# Questions and answers on a nanobody for a bacterial hydrogenase maturation protease

One glutamate stands out in the patch this nanobody is built to cover: it is the only acidic residue in a site made mostly of greasy side chains. The target is a hydrogenase maturation protease from bacteria, an enzyme family that trims hydrogenase precursors into their mature form. Every structure and every outcome here is computed, not measured, and only experiments could confirm them.

Target sequence: MGARVIGIGNPLRGDDGVGPAVVEALKRRGLPEGVEAVDGGQAGLGLVGLMEGADRVVLVDAAEMGAEPGAFRAFGPEEALMAGEALGCGVHGARVGVALRMAEALGCLPPDVKVVGVQPRQMGWGVGLSREVSQALPRVVRAVLEVLGSSCGSCIREE

Starting nanobody: QVQLVESGGGLVQAGGSLRLSCAASGSFSSDYFMGWYRQAPGKQRELVAAILSDGWKRYADSVKGRFTISRDNAKNTVYLQMNSLKPGDTAVYYCNLYSFTIKYPSDYWGQGTQVTVSS

A model of the two together, with the target as the first chain:
Amino acid sequence: MGARVIGIGNPLRGDDGVGPAVVEALKRRGLPEGVEAVDGGQAGLGLVGLMEGADRVVLVDAAEMGAEPGAFRAFGPEEALMAGEALGCGVHGARVGVALRMAEALGCLPPDVKVVGVQPRQMGWGVGLSREVSQALPRVVRAVLEVLGSSCGSCIREE
Amino acid sequence: QVQLVESGGGLVQAGGSLRLSCAASGSFSSDYFMGWYRQAPGKQRELVAAILSDGWKRYADSVKGRFTISRDNAKNTVYLQMNSLKPGDTAVYYCNLYSFTIKYPSDYWGQGTQVTVSS
């Protein structure tokens, strides 16, 4: 079993490419043992299959959080569901929330799921991240790796 | 509110086939799955097969290759084609629709249809 980082978004739409950009950065940096990084597309119901079988999943997505562009935070699955449905967090938030609920109902939701949302500046057509999101990318990658470390099975309460 | 009408159960000899159908009526989200669960006497209800609204399918390992789930979108009806039936497939089969309207998921169940596979 292992961990999976799933980057969500369309790289042809500005900062909506942040999920794929994180996946690319992880691959260039070198993935930790037992971690794979995959493209999750635009958060279609295919996420259910992409999450299946992993012990841990980190989804990376652009998220409208009312914050400065490039700001980011991690959400647990319940918070991500609430944010995607009620608070407008995540450009793909409703679709991610649906996928999480479907995976749970089907008994294939990984035991440890986190969503890392990154505040976009703009998501119009065009390749490339805004300056703010691009500059935040190394910190987002580090946060993803930290989330993976803190969720390595029974490690949550270790000193 | 959603109502599920199941049909197609019955008695069949091992190696035979049955086709279950479940028609959904009422109002529900375009994001949903429909599927079949089964429960044998003294056992927990278990997933048999499910089909998501986008067409992605999931099967229990015990039925993979023998059962096929399909959907007629125009009629909101799912079918479970059960081939090469075994006595171990004997159970009450329940149609299920799980819908994700807003943050309150809705979980609907049919009344169940008996499938009995004689050896």

Residues are numbered sequentially along each chain, not by an antibody scheme.

The glutamate is the target's Glu52. Around it lie Leu45, Val48, Ala94, Val98, Met102, Ala105 and Leu106, mostly on helices, with Arg95 and Arg101 adding positive charge. In the starting model, the binder's Arg58 forms a salt bridge with Glu52, Asp31 forms one with Arg95, and Phe33, Leu52, Trp56 and Phe100 cover the greasy surface. Each mutant below is built from the best design so far, and its mutations are kept only if it ranks higher.

## 1. What does alanine do in place of Leu52?

Leu52, in the binder's CDR2, rests against the target's Leu45 and Val48. The alanine mutant ranks lower than the best design so far. The model gives no reliable placement for it, so its new contacts cannot be read. A likely reason is size: alanine is still nonpolar, but offers much less surface to a greasy pocket.

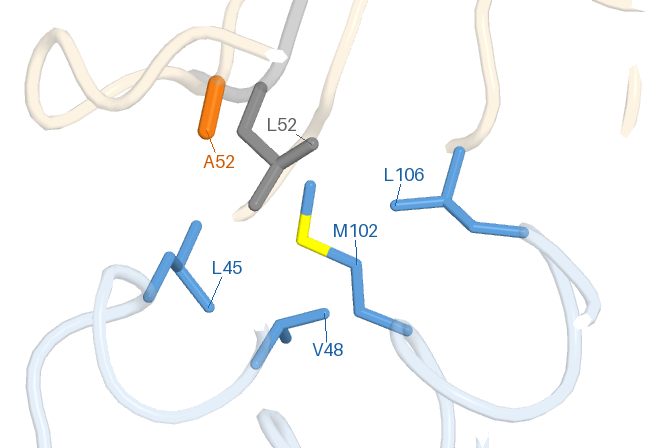
Alanine in place of Leu52, with the old side chain in gray, the new one in orange and target residues Leu45, Val48, Met102 and Leu106 in blue. These views use one predicted model apiece and draw its polar contacts as dashes; the text goes by what most predictions agree on, which may be fewer bonds.

## 2. What if aspartate replaces Leu52 and tyrosine replaces Phe100?

Leu52 touches Leu45 and Val48, while Phe100, in CDR3, lies against the target's Val98, Arg101 and Met102. This double mutant underperforms the best design so far in silico, and again no trustworthy pose emerges. Both mutations bring polarity to a largely nonpolar surface, which may be the trouble, but the pair cannot show which one matters more.

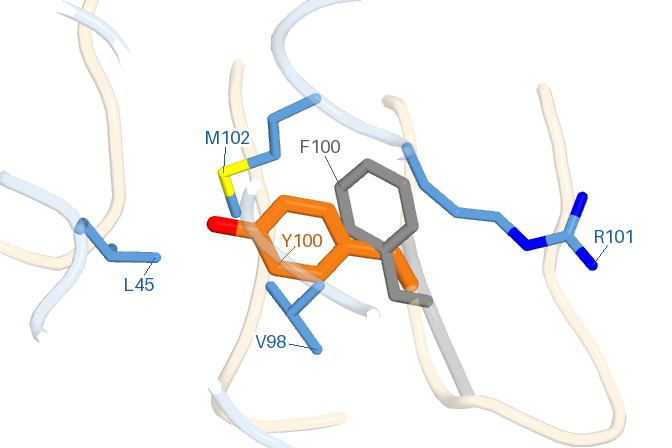
Tyrosine in place of Phe100, laid onto the earlier design's pose, near target residues Leu45, Val98, Arg101 and Met102.

## 3. And aspartate in place of Leu52 alone?

The position is the same, with Leu45 and Val48 of the target as its neighbors, but Phe100 now stays. The predicted effect is negative. The binding pose is too uncertain to list new contacts. The simplest inference is that a negative charge sits poorly among aliphatic side chains. This mutation is therefore unfavorable by itself, though that does not clear tyrosine at position 100.

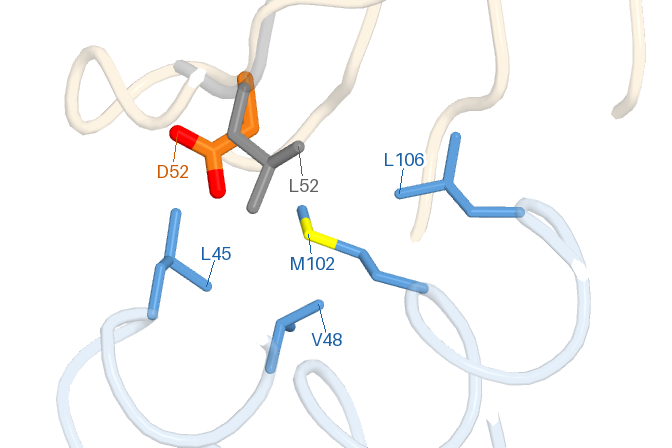
Aspartate in place of Leu52, laid onto the earlier design's pose, with target residues Leu45, Val48, Met102 and Leu106.

## 4. Can leucine stand in for Arg58?

Arg58, in CDR2, pairs with the target's Glu52 through a salt bridge and also lies against Cys108. With leucine there, the mutant is a poorer predicted binder than the best design so far. Its placement is unresolved, but leucine carries no charge, so it cannot form the salt bridge. Losing that partner for Glu52 is the probable reason.

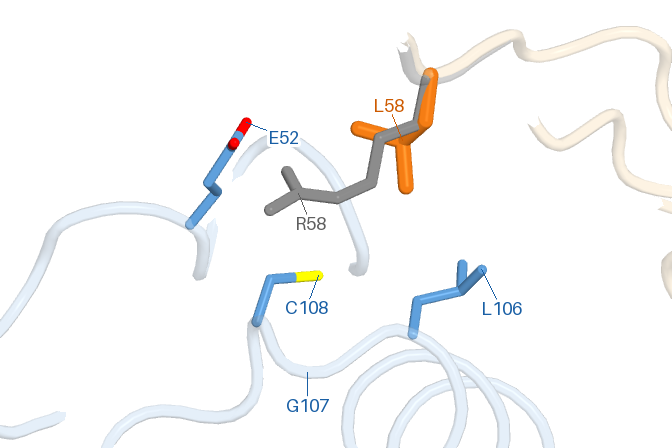
Leucine in place of Arg58, laid onto the earlier design's pose, with target residues Glu52, Leu106, Gly107 and Cys108.

## 5. What does leucine do in place of Tyr98?

Tyr98, in CDR3, packs against the target's Ala105. The leucine mutant scores below the best design so far, and the model does not settle on a dependable pose. Leucine is smaller and lacks the aromatic ring, so it may cover Ala105 less well, but without readable contacts this remains a tentative explanation.

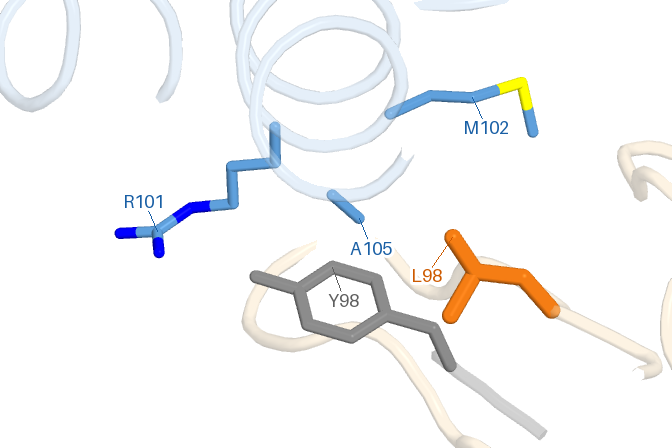
Leucine in place of Tyr98, with target residues Arg101, Met102 and Ala105.

## 6. What if histidine replaces Tyr32 and threonine replaces Arg58?

Tyr32, in CDR1, only grazes the target's Met102; Arg58 holds the salt bridge to Glu52 and touches Cys108. The predicted effect of the pair is negative, with no interpretable pose. Threonine is uncharged and cannot keep the salt bridge, which offers a plausible reason, but the histidine changes at the same time and its share is unknown.

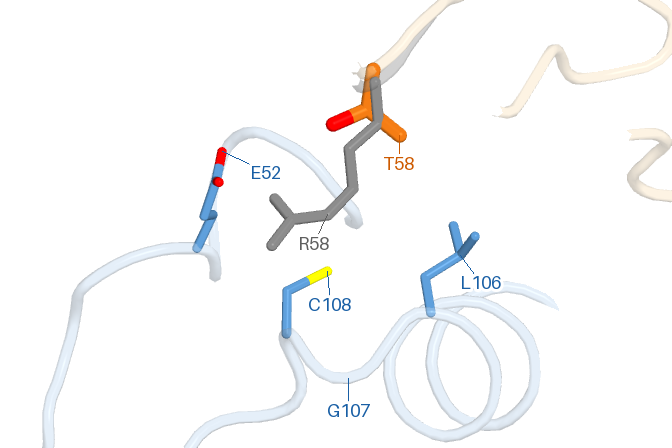
Threonine in place of Arg58, laid onto the earlier design's pose, with target residues Glu52, Leu106, Gly107 and Cys108.

## 7. What about leucine in place of both Tyr98 and Phe100, with isoleucine in place of Pro105?

All three sit in CDR3. Tyr98 meets Ala105, Phe100 meets Val98, Arg101 and Met102, and Pro105 has no steady contact with the target. This mutant ranks lower than the best design so far, and its pose is not reliable. Two aromatic rings disappear at once, which may cost coverage of the helix. Leucine at position 98 is already unfavorable alone, so the other two mutations cannot be judged here.

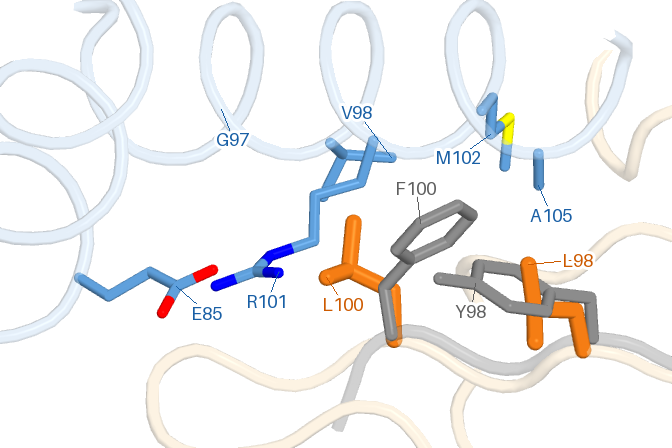
Leucine in place of Tyr98 and Phe100, laid onto the earlier design's pose, with target residues Glu85, Gly97, Val98, Arg101, Met102 and Ala105.

## 8. What does methionine do in place of Tyr98?

Tyr98 of the best design so far, still the starting nanobody, packs against the target's Ala105. The methionine mutant outperforms it in silico and becomes the new best design so far, so Met98 is carried forward. Yet Met98 makes only slight contact with Ala105, and Leu52 loses its contact with Leu45. The contacts do not explain the gain.

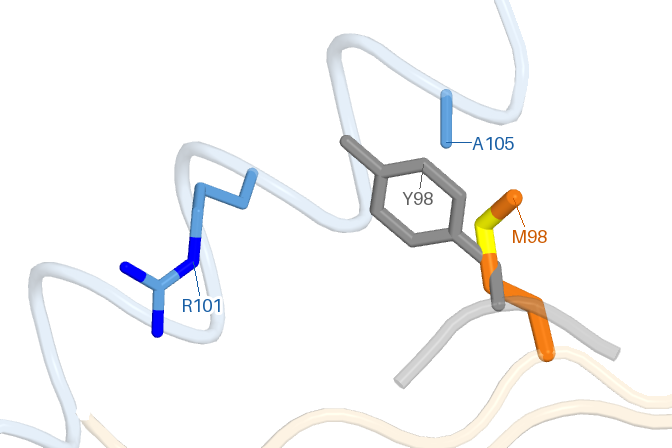
Methionine in place of Tyr98, with target residues Arg101 and Ala105.

## 9. What if valine replaces Leu52, lysine replaces Arg58 and valine replaces Ile102?

In the current model, Leu52 touches Val48, Met102 and Leu106. Arg58 has its salt bridge to Glu52, a side-chain hydrogen bond to the backbone of Leu106, and contacts with Leu106 and Cys108. Ile102, in CDR3, packs on Ala94, and its backbone hydrogen-bonds to Arg101.

The triple mutant is a better predicted binder, and all three mutations are carried forward. Val52 now meets Leu45 and Met102. Lys58 keeps the salt bridge and its packing but not the hydrogen bond, and Val102 keeps only its backbone hydrogen bond. Each replacement preserves the charge or greasy character of the original, which may be why they are tolerated; which one brings the gain is unclear.

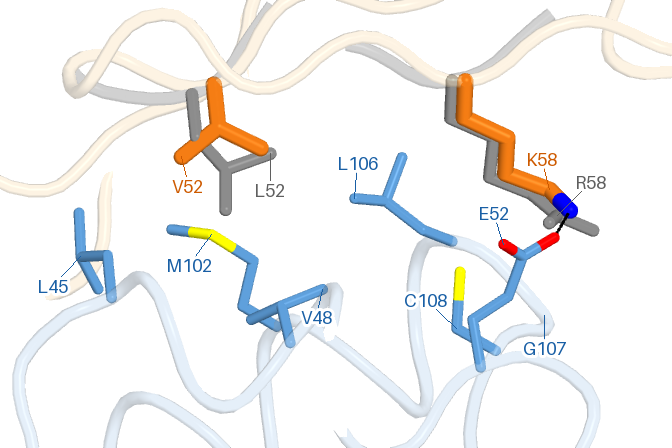
Valine in place of Leu52 and lysine in place of Arg58, with target residues Leu45, Val48, Glu52, Met102, Leu106, Gly107 and Cys108.

## 10. What if tyrosine replaces Phe33, isoleucine replaces Phe100 and asparagine replaces Lys103?

Phe33, in CDR1, covers Met102, Ala105 and Leu106. Phe100 lies on Val98, Arg101 and Met102, and Lys103 lightly touches Glu85 and Arg101. This mutant scores far below the best design so far. Tyr33 loses Ala105, Ile100 loses Arg101, Asn103 has no steady contact, and Val52 no longer reaches Met102. Thinner packing around the helix is a reasonable inference, with the blame shared among three mutations.

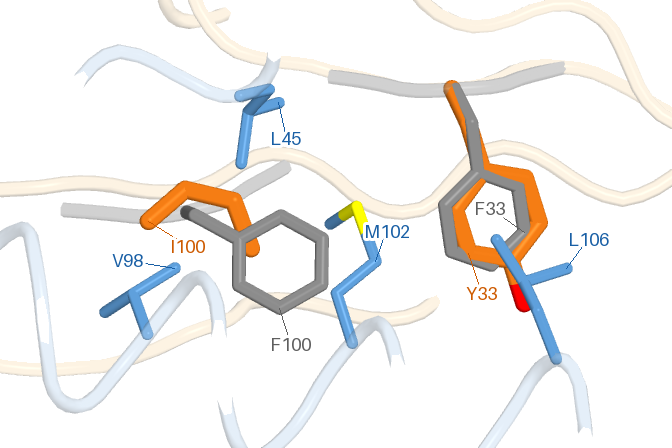
Tyrosine in place of Phe33 and isoleucine in place of Phe100, with the old binder laid onto the new pose, near target residues Leu45, Val98, Met102 and Leu106.

## 11. What does serine do in place of both Asp31 and Phe100?

Asp31, in CDR1, now packs on the target's Val98, while Phe100 covers Val98, Arg101 and Met102. The predicted effect is strongly negative. Ser31 only brushes Leu45, Val98 and Met102, and Ser100 makes equally faint contact with its old neighbors. Val52 loses Met102, although Met98 gains it and Val102 gains Ala94. Serine is small and polar, so it probably fills the space left by phenylalanine poorly, but the pair does not isolate that effect.

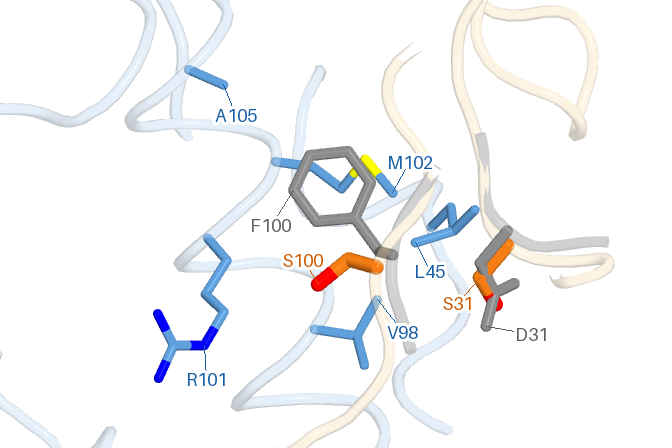
Serine in place of Asp31 and Phe100, with target residues Leu45, Val98, Arg101, Met102 and Ala105.

## 12. What if glycine replaces Asp31, arginine replaces Lys58 and phenylalanine replaces Thr101?

Asp31 packs on Val98, Lys58 holds Glu52 and touches Leu106 and Cys108, and the backbone of Thr101, in CDR3, hydrogen-bonds to Arg101. In silico, this mutant falls far behind the best design so far. Arg58 keeps the salt bridge and even adds side-chain hydrogen bonds to the backbones of Leu106 and Gly107. Gly31, however, barely grazes Leu45 and Met102, and Phe101 loses the backbone hydrogen bond. Those losses may outweigh the gains, though the mutations are not separated.

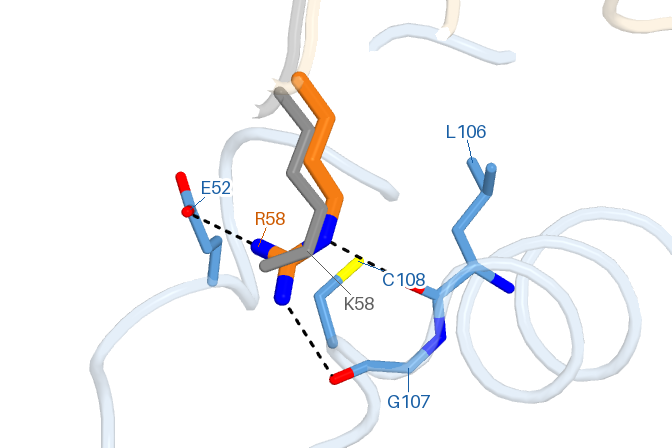
Arginine in place of Lys58, with target residues Glu52, Leu106, Gly107 and Cys108.

## 13. What if threonine replaces Ser53 and tyrosine replaces Phe100?

Ser53, in CDR2, has only a faint contact with Leu45; Phe100 covers Val98, Arg101 and Met102. The mutant ranks much lower than the best design so far. Thr53 touches Leu45 as faintly as before, while Tyr100 keeps Val98 and Met102 but loses Arg101. The added hydroxyl may suit this greasy spot badly, but that is a suspicion, since both residues change together.

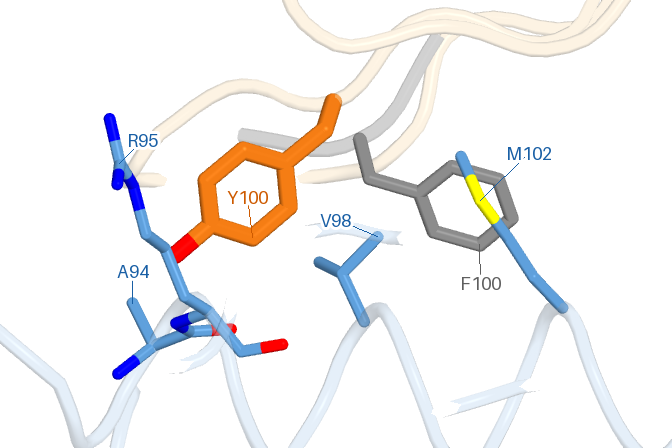
Tyrosine in place of Phe100, with the old binder laid onto the new pose, near target residues Ala94, Arg95, Val98 and Met102.

## 14. What does alanine do in place of Phe33?

Phe33 spreads over the target's Met102, Ala105 and Leu106. The alanine mutant is a poorer predicted binder. Ala33 still meets Met102 but loses Ala105 and Leu106, and Val102's new contact with Ala94 does not make up for it. With a single mutation, the inference is fairly direct: the small side chain covers too little of the helix.

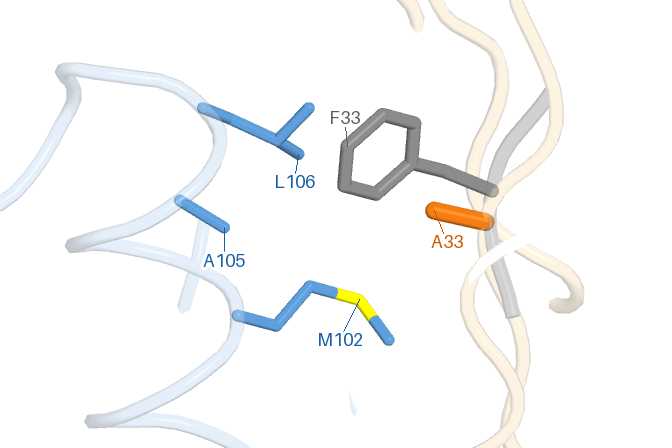
Alanine in place of Phe33, with target residues Met102, Ala105 and Leu106.

## 15. What does serine do in place of both Pro105 and Asp107?

Both residues lie late in CDR3, and neither has a steady contact with the target. The double mutant scores above the best design so far, so both serines are carried forward. Ser105 lightly touches Arg101 and Ser107 touches nothing steadily, but nearby Val102 gains packing on Ala94 and the backbone of Tyr104 gains a hydrogen bond to Arg101. Proline is rigid, so removing it may let the loop settle differently; the share of each serine is unknown.

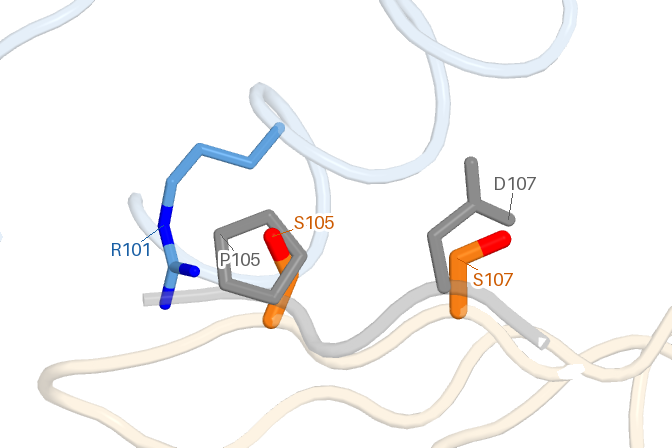
Serine in place of Pro105 and Asp107, with target residue Arg101.

## 16. What if alanine replaces Val52 and tyrosine replaces Lys58?

Val52 packs on Leu45 and Met102, and Lys58 bridges to Glu52 while touching Leu106 and Cys108. The predicted effect is negative, and large. No dependable pose is available to show the new contacts. Tyrosine lacks the positive charge that Glu52 pairs with, and alanine is smaller than valine; either or both could contribute.

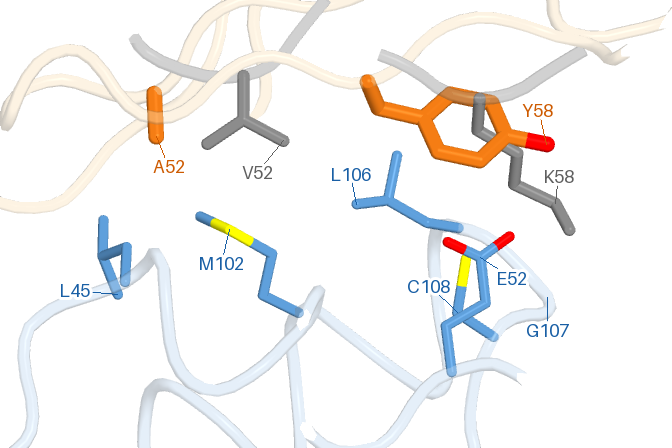
Alanine in place of Val52 and tyrosine in place of Lys58, with target residues Leu45, Glu52, Met102, Leu106, Gly107 and Cys108.

## 17. What does histidine do in place of Ser30?

Ser30, in CDR1, has no steady contact with the target. The histidine mutant ranks level with the best design so far, so the serine stays. His30 makes no steady contact either, which fits a position lying outside the interface.

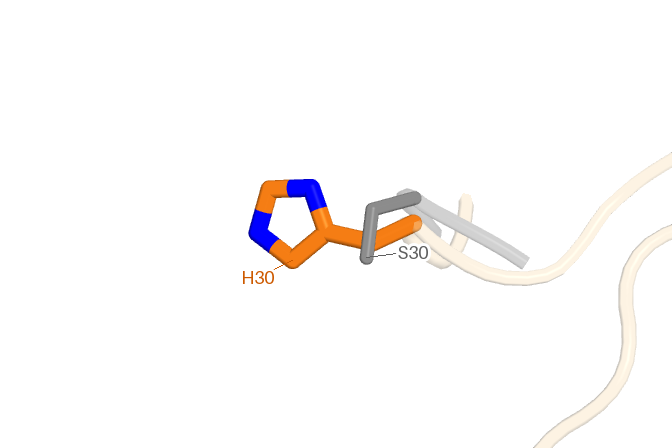
Histidine in place of Ser30, with no target residue close enough to be drawn.

## 18. What if glycine replaces Tyr32, leucine replaces Phe33 and serine replaces Lys58?

Tyr32 grazes Met102, Phe33 covers Met102, Ala105 and Leu106, and Lys58 holds Glu52 and packs on Leu106 and Cys108. This mutant underperforms by a wide margin in silico, without a usable pose. Serine cannot replace the lost positive charge, and two aromatic rings are gone as well. Any of these could matter, and the mutant does not say which dominates.

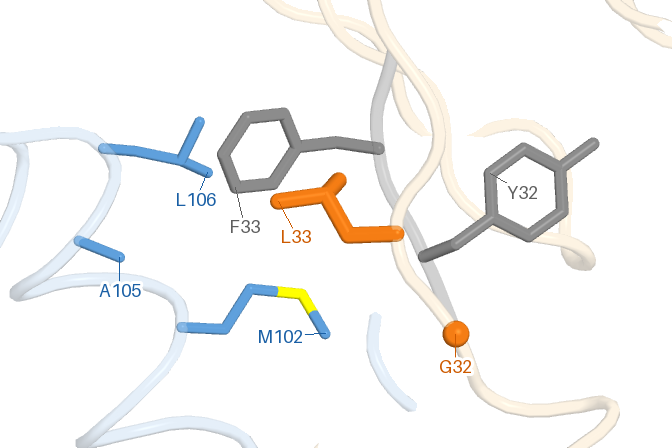
Leucine in place of Phe33 and glycine in place of Tyr32, with target residues Met102, Ala105 and Leu106.

## Which design comes out on top, and what does this target want?

The overall best is the mutant with both late CDR3 serines. It combines Val52, Lys58, Met98, Val102, Ser105 and Ser107, and ranks far above the starting nanobody, on a predicted interface of moderate confidence.

Final nanobody: QVQLVESGGGLVQAGGSLRLSCAASGSFSSDYFMGWYRQAPGKQRELVAAIVSDGWKKYADSVKGRFTISRDNAKNTVYLQMNSLKPGDTAVYYCNLMSFTVKYSSSYWGQGTQVTVSS

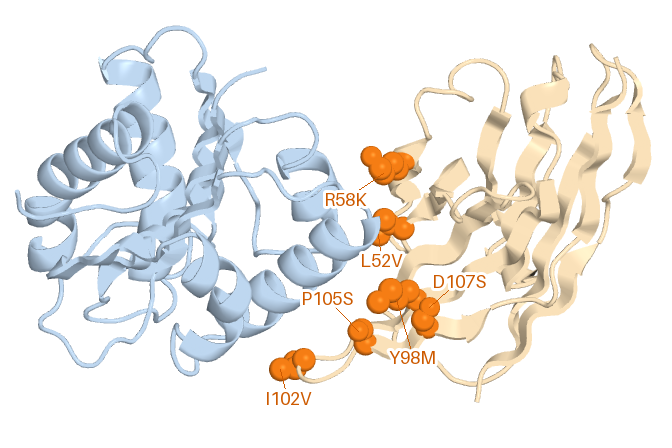
The whole final complex, with the target in pale blue, the binder in pale orange and the side chains that differ from the start as orange spheres.

The predictions favor a positive charge at position 58, facing the target's Glu52. Uncharged replacements all rank lower, leucine by itself and the others in combination. Lysine sits in the best design; arginine also keeps the salt bridge, and its one poor showing as a replacement for lysine comes with two other mutations.

Position 52 favors a branched aliphatic side chain against Leu45 and Met102. Aspartate is unfavorable alone, and alanine is too, both alone and in company. Position 33 favors phenylalanine over Met102, Ala105 and Leu106: alanine alone ranks lower, while tyrosine and leucine fail only in combinations. Phenylalanine also looks best at position 100, beside Arg101 and Met102, but every alternative there is tested with other mutations.

At position 98, methionine is preferred to tyrosine and leucine is not, for reasons the contacts leave open. Along CDR3, the backbones of Thr101, Val102 and Tyr104 hydrogen-bond to the target's Arg101, so changes that disturb this loop deserve caution. Asp31, Asp54 and Trp56 also touch the target in the final model, but Asp31 is changed only in combinations and the other two are never tested.

In short, the predictions favor greasy, well-filled contacts over the helices and a positive charge for Glu52. They advise against shrinking the side chains at positions 33 and 52, or placing a negative charge at position 52.